Antibody substitutions against a Nealsonbacteria HIT domain-containing protein

The surface covered by this antibody Fv, on a HIT domain-containing protein from Candidatus Nealsonbacteria, spanned a short helix, several strands and their loops. Lysines, arginines and glutamates surrounded a hydrophobic patch.

Target: MKKGFVNLKNARRGEYSKVIEEIQKTGKCPFCKENFKYHKKPIYKRRGSWLLTNNSWPYKNSETHLIILGEEHKENFSEITSKDLEAIRFLANWAIKKFKIKGGAVATRFGDTNYTGASVSHIHFHIISPQKKRSVNFPIG

Starting Fv: VH: QVQLQESGPGLVAPSQSLSITCTVSGFSLKYSIINWVRQPPGKGLEWLGMITSDGKTYYNSALKSRLSISKDNSKSQVFLKMNSLHTDDTARYYCAREFAYIWAYWGQGTTLTVSS VL: DIVLTQSPASLSASVGETVTITCRASGNVDYALAWYQQKQGKSPQLLVYSIINLEDGVPSRFSGSGSGTQYSLKINSLQPEDFGSYYCQHSSPSSTTFGGGTKLEIK

All structures and binding outcomes here were predicted by a model, not measured. Numbering is sequential along each chain. Binder residues are labelled heavy-chain or light-chain, and all others belong to the target. Each candidate was made from, and compared with, the best design so far, called the parent.

Candidate 1 combined heavy-chain p.Ser32Gln with light-chain p.Tyr49Glu. The serine had grazed Lys33, while the tyrosine lay against Ile43, Lys45 and Arg46 and hydrogen-bonded to the Arg46 backbone. It ranked far lower. No reliable pose emerged, so loss of the ring's packing was only a plausible cause.

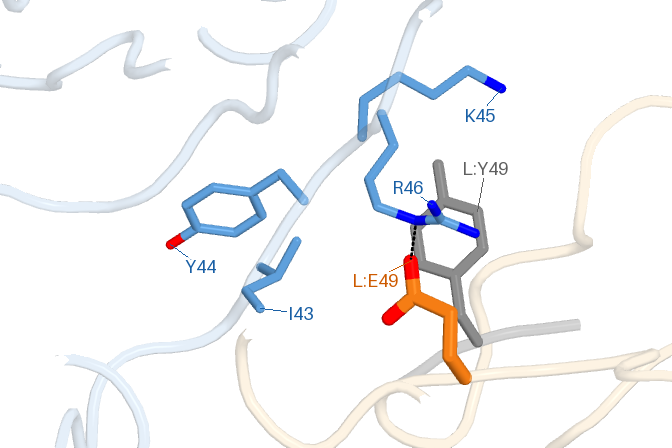
Light-chain p.Tyr49Glu beside target Ile43 to Arg46, with the old side chain gray, the new one orange and target residues blue. The close-ups each come from a single predicted structure, whose polar contacts are dashed; the discussion ignores those that don't recur across predictions.

Candidate 2 made heavy-chain p.Ser53Ala and p.Asp54Lys, replacing a hydrogen-bond partner of Glu34 and a salt-bridge partner of Lys28. Its rank was about unchanged. The pose shifted, and neither new residue held a steady contact. Removing the aspartate's repulsion with Glu34 may have offset the lost bonds.

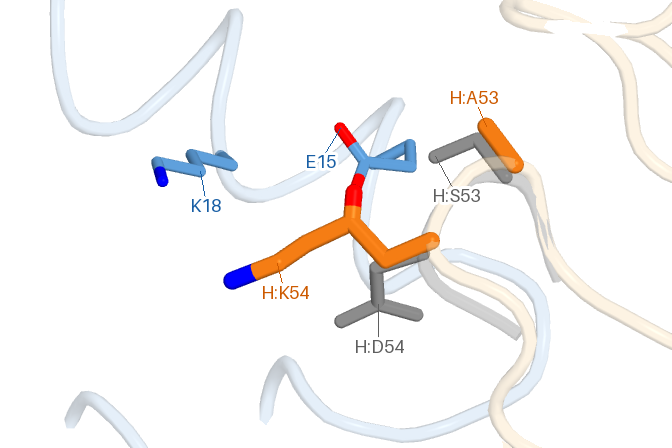
Heavy-chain p.Ser53Ala and p.Asp54Lys with target Glu15 and Lys18, the old binder overlaid on the new pose.

Candidate 3 paired heavy-chain p.Asp54Tyr, at the Lys28 salt bridge, with light-chain p.Pro93Val, where proline touched Lys37. The calculation showed no clear preference. The tyrosine rested against Lys28 and Glu34 and the valine still met Lys37, suggesting an even trade of charge pairing for packing.

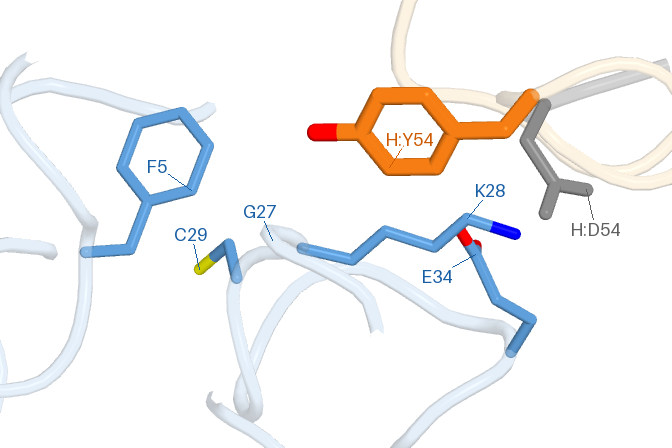
Heavy-chain p.Asp54Tyr with target Phe5, Lys28, Cys29 and Glu34.

Candidate 4 carried heavy-chain p.Tyr31Lys and light-chain p.Tyr31Trp. The first tyrosine had contacted His73, the second Lys41 and Pro42. It was a poorer predicted binder. The lysine reached Glu72 and the His73 backbone, and the tryptophan covered Lys40 through Ile43, but light-chain Ser50 lost Pro42. The larger ring may have crowded that neighbor.

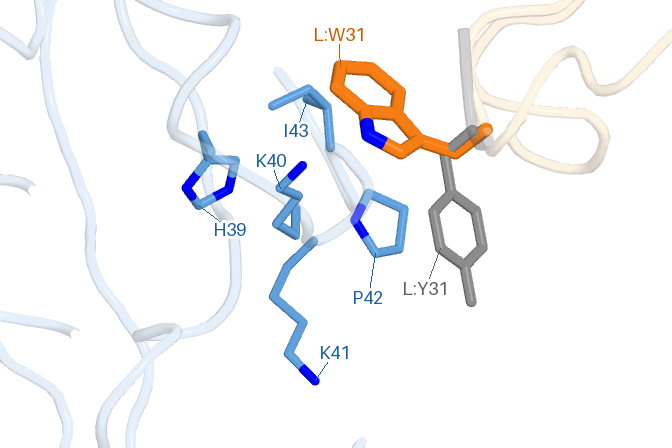
Light-chain p.Tyr31Trp with target His39 to Ile43.

Candidate 5 introduced heavy-chain p.Ile33Val, against Lys33, and heavy-chain p.Ala100Leu, against Phe36 and Ile43. It ranked higher and became the parent. The valine kept Lys33, the leucine contacted Phe36 and Leu51, and heavy-chain Tyr101 gained a hydrogen bond to the Lys33 backbone. Fuller coverage of the hydrophobic patch was a likely reason, though neither substitution was tested alone.

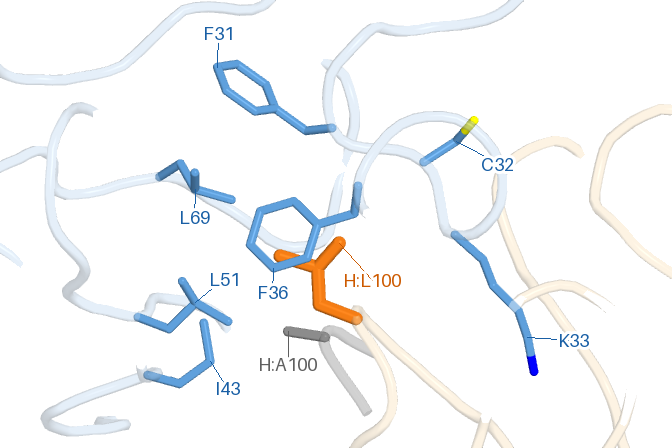
Heavy-chain p.Ala100Leu with target Phe36, Ile43, Leu51 and Leu69.

Candidate 6 joined heavy-chain p.Phe99Tyr to light-chain p.Ser50Met. The phenylalanine had nestled against Leu51, Leu69, Gly70 and Glu71, and the serine touched Pro42 and bonded to the Ile43 backbone. The predicted loss was large. The new hydroxyl bonded to the Gly70 backbone, but methionine lost the serine's bond, and light-chain contacts with Lys40 disappeared. Either site may have lacked room.

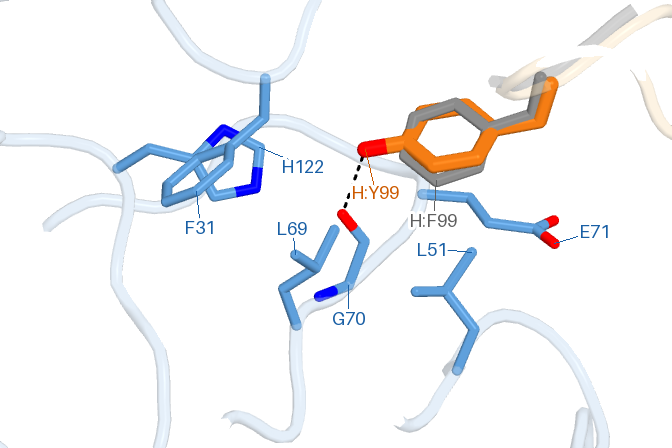
Heavy-chain p.Phe99Tyr with target Leu51, Leu69, Gly70 and Glu71.

In candidate 7, heavy-chain p.Tyr31Asn and p.Tyr101Glu removed one ring from His73 and another from Lys33 and Phe36. The calculation disfavored it. Both replacements made only glancing contact, suggesting that a negative charge near Lys33 could not make up for the lost aromatic packing.

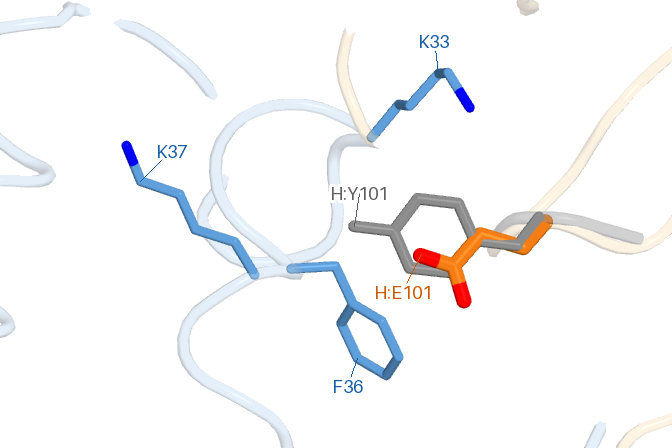
Heavy-chain p.Tyr101Glu with target Lys33, Phe36 and Lys37.

Candidate 8 made light-chain p.Ser50Gln, against Pro42 and Ile43, and light-chain p.Pro93Tyr, where proline now only brushed the helix. It was a much poorer predicted binder. Glutamine kept the Ile43 backbone bond and tyrosine scarcely reached Lys33, while heavy-chain Leu100 lost Leu51 and light-chain Asp30 lost Lys40. As with methionine, a longer side chain replacing the serine may have unsettled the wider interface.

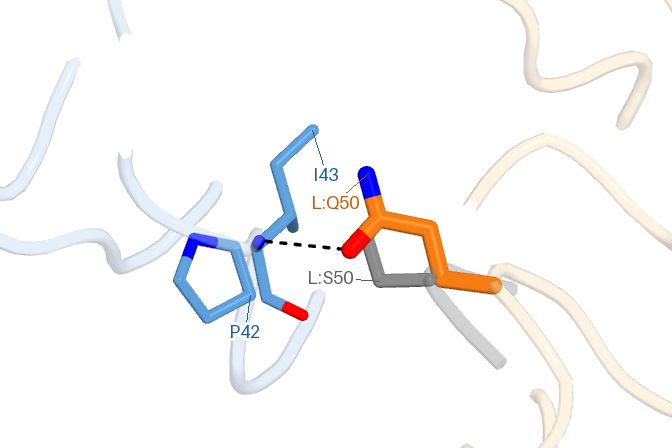
Light-chain p.Ser50Gln with target Pro42 and Ile43.

Candidate 9 combined heavy-chain p.Asp54Ala, at the Lys28 salt bridge, with light-chain p.Tyr49Phe, at the Arg46 backbone bond. It ranked about level with the parent. Both bonds went, but alanine touched Lys28 and phenylalanine covered Ile43 through Arg46. The ring apparently mattered more than its hydroxyl.

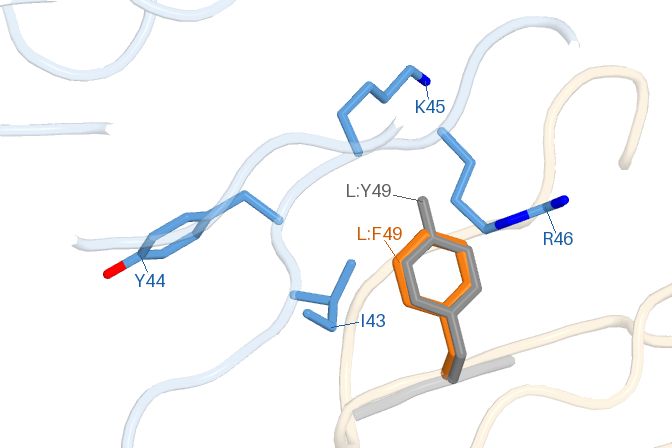
Light-chain p.Tyr49Phe with target Ile43 to Arg46.

Candidate 10 brought together heavy-chain p.Asp54Tyr and p.Lys56Thr. The aspartate had paired with Lys28 close to Glu34, and the lysine had no lasting contact. This was a predicted gain, and both were carried forward. Tyrosine lay against Phe5, Lys28 and Cys32 and bonded to the Cys29 backbone, while threonine hydrogen-bonded to Lys28 and Glu34. Since candidate 3 had the same tyrosine without a gain, the threonine or the combination probably mattered, although the parents differed.

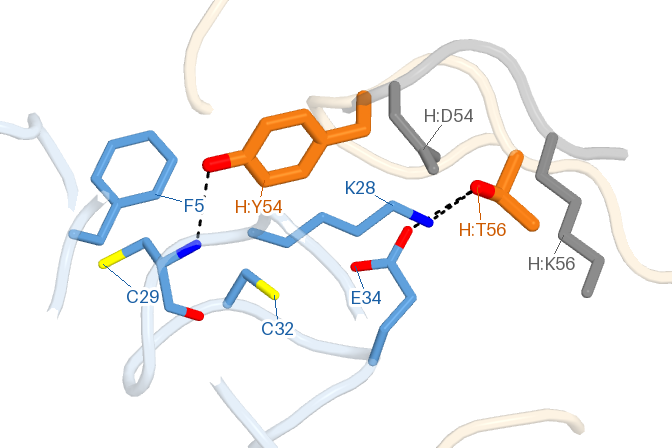
Heavy-chain p.Asp54Tyr and p.Lys56Thr with target Phe5, Lys28, Cys29, Cys32 and Glu34.

Candidate 11 carried heavy-chain p.Thr56Ile, at those threonine bonds, and light-chain p.Tyr49Val, at the ring covering Ile43, Lys45 and Arg46. The pair was predicted to destabilize the complex. Both new residues hardly met the target, presumably because isoleucine lacked a hydroxyl and valine lacked reach.

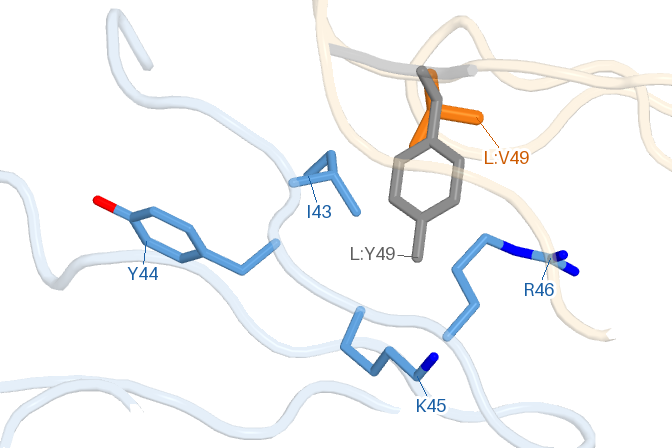
Light-chain p.Tyr49Val with target Ile43 to Arg46.

Candidate 12 paired heavy-chain p.Arg97Gln with light-chain p.Tyr49Glu. The arginine had bonded to Ser49 and formed a salt bridge with Glu71, and the tyrosine had covered Ile43, Lys45 and Arg46. The calculation strongly disfavored it and gave no dependable pose. The glutamate shared with candidate 1 was the natural suspect, though removing the arginine's charge may have contributed.

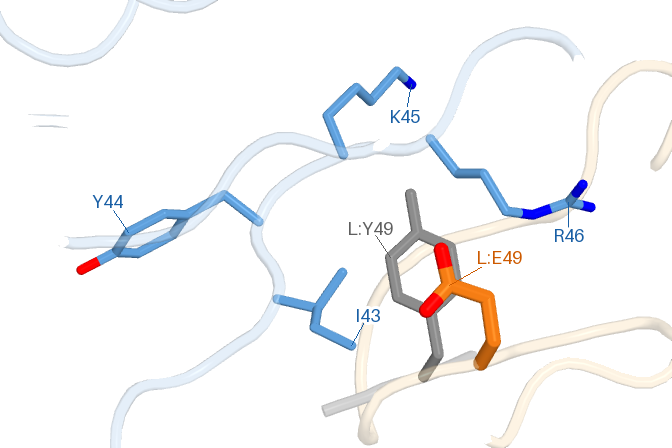
Light-chain p.Tyr49Glu with target Ile43 to Arg46.

Candidate 13 made light-chain p.Tyr31Gly and p.Leu54Arg. The tyrosine had spanned Lys40 to Pro42, while the leucine skimmed Lys45. It ranked lower. Glycine held no contact, arginine stayed peripheral, and light-chain Asp30 lost its salt bridge to Lys40, pointing to the missing ring as the likelier cause.

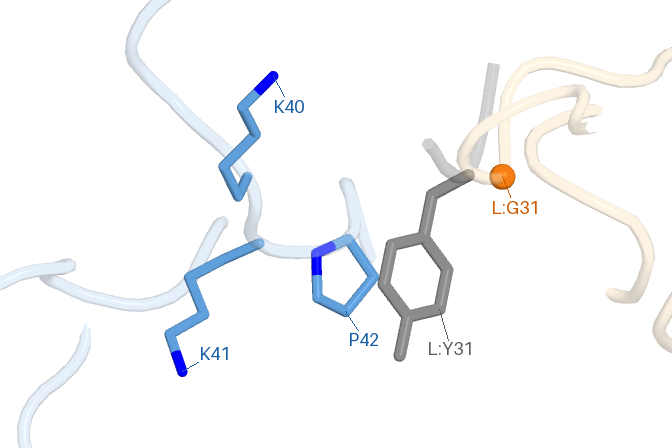
Light-chain p.Tyr31Gly with target Lys40, Lys41 and Pro42.

Candidate 14 combined heavy-chain p.Arg97Lys, at the bonds to Ser49 and Glu71, with light-chain p.Ser94Asp, where serine grazed Lys33. A better predicted binder, it became the parent. Lysine kept only the Glu71 salt bridge, and aspartate found no steady partner. The contacts did not explain the gain.

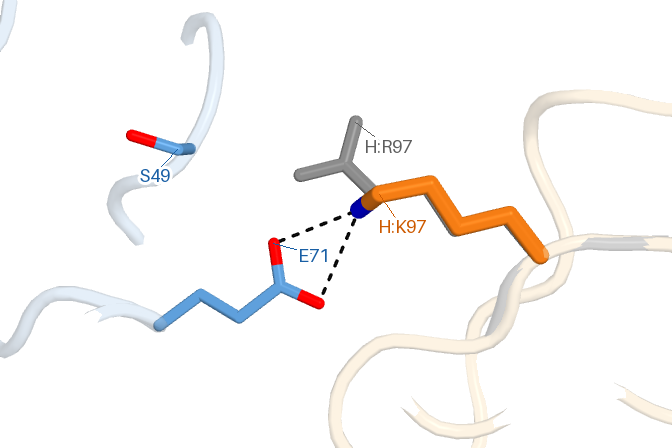
Heavy-chain p.Arg97Lys with target Ser49 and Glu71.

Candidate 15 introduced heavy-chain p.Ile102Leu, against Ile43 and Arg46, and light-chain p.Glu55Tyr, at a salt bridge with Arg46. The result was a predicted loss. Leucine kept both contacts and tyrosine hydrogen-bonded to Arg46, but light-chain Asp56 lost its salt bridge to Arg47. Reduced charge pairing along this basic strand was the probable cost.

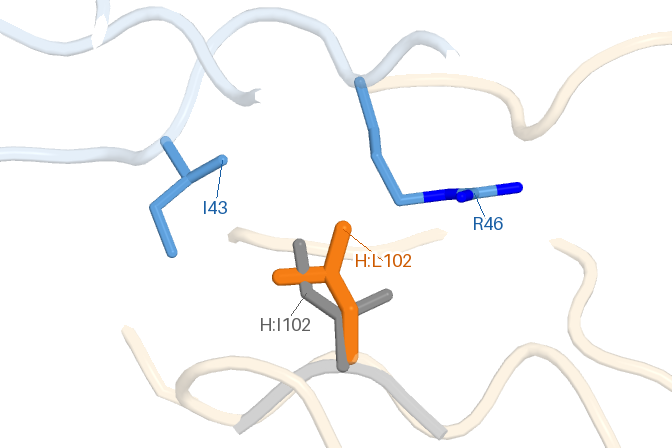
Heavy-chain p.Ile102Leu with target Ile43 and Arg46.

Candidate 16 made heavy-chain p.Ser28Thr and p.Ile102Val, where serine had brushed Glu72 and isoleucine met Ile43 and Arg46. The ranking hardly moved. Threonine bonded to Glu72, and valine kept only Ile43. Heavy-chain Ala104 and Tyr105 settled against Arg46, perhaps compensating.

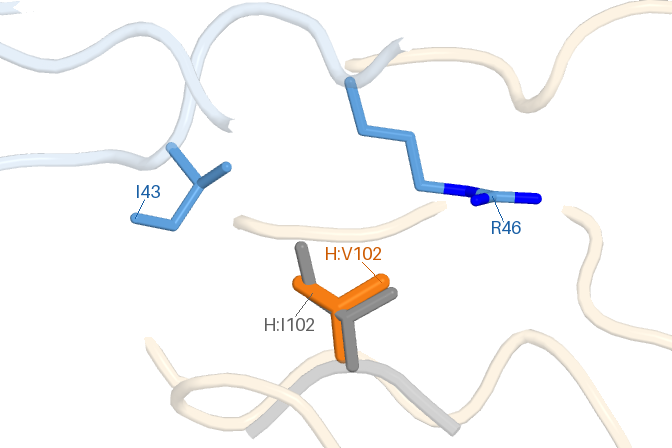
Heavy-chain p.Ile102Val with target Ile43 and Arg46.

Candidate 17 joined heavy-chain p.Tyr54Ser to light-chain p.Tyr49Phe. The first tyrosine had engaged Lys28, Cys29 and Cys32, the second Ile43, Lys45 and Arg46. Predicted binding stayed about the same. Serine hydrogen-bonded to Lys28 and phenylalanine preserved the strand packing, suggesting that neither the heavy-chain ring nor the light-chain hydroxyl was essential.

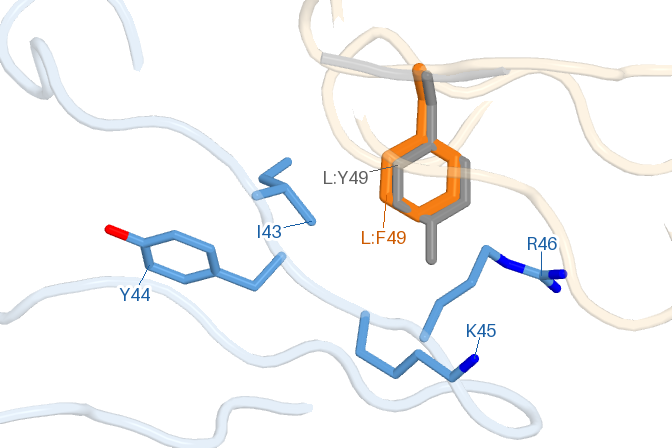
Light-chain p.Tyr49Phe with target Ile43 to Arg46.

Candidate 14 was the best design overall and ranked far higher than the start, with a confidently predicted interface. It carried heavy-chain p.Ile33Val, p.Asp54Tyr, p.Lys56Thr, p.Arg97Lys and p.Ala100Leu, plus light-chain p.Ser94Asp.

Final Fv: VH: QVQLQESGPGLVAPSQSLSITCTVSGFSLKYSVINWVRQPPGKGLEWLGMITSYGTTYYNSALKSRLSISKDNSKSQVFLKMNSLHTDDTARYYCAKEFLYIWAYWGQGTTLTVSS VL: DIVLTQSPASLSASVGETVTITCRASGNVDYALAWYQQKQGKSPQLLVYSIINLEDGVPSRFSGSGSGTQYSLKINSLQPEDFGSYYCQHSSPDSTTFGGGTKLEIK

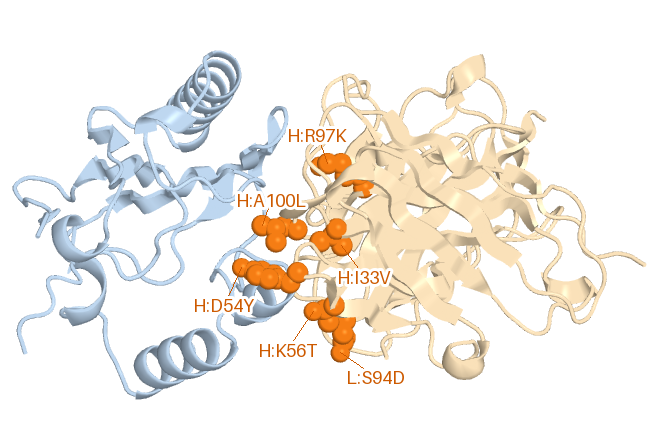
The final complex, with the target pale blue, the binder pale orange and side chains that differ from the start as orange spheres.

The predictions favored a hydrophobic center, with heavy-chain Phe99, Leu100 and Tyr101 over Phe36, Leu51 and Leu69. Around it they favored matched charges, with heavy-chain Lys97 facing Glu71 and light-chain Glu55 and Asp56 facing Lys45 to Arg47, and a small hydrogen-bonding side chain, heavy-chain Thr56, between Lys28 and Glu34. Along Lys40 to Arg46, the preferred light-chain residues were tyrosine at 31, tyrosine or phenylalanine at 49, and serine at 50. Heavy-chain position 54 accepted varied side chains.

The calculation disfavored candidates that removed the ring at light-chain 49, lengthened light-chain Ser50, neutralized light-chain Glu55, or replaced heavy-chain Phe99, heavy-chain Tyr101 or either chain's Tyr31. Because every candidate changed two residues, these single-position preferences remained inferences, best supported at light-chain 49 and 50.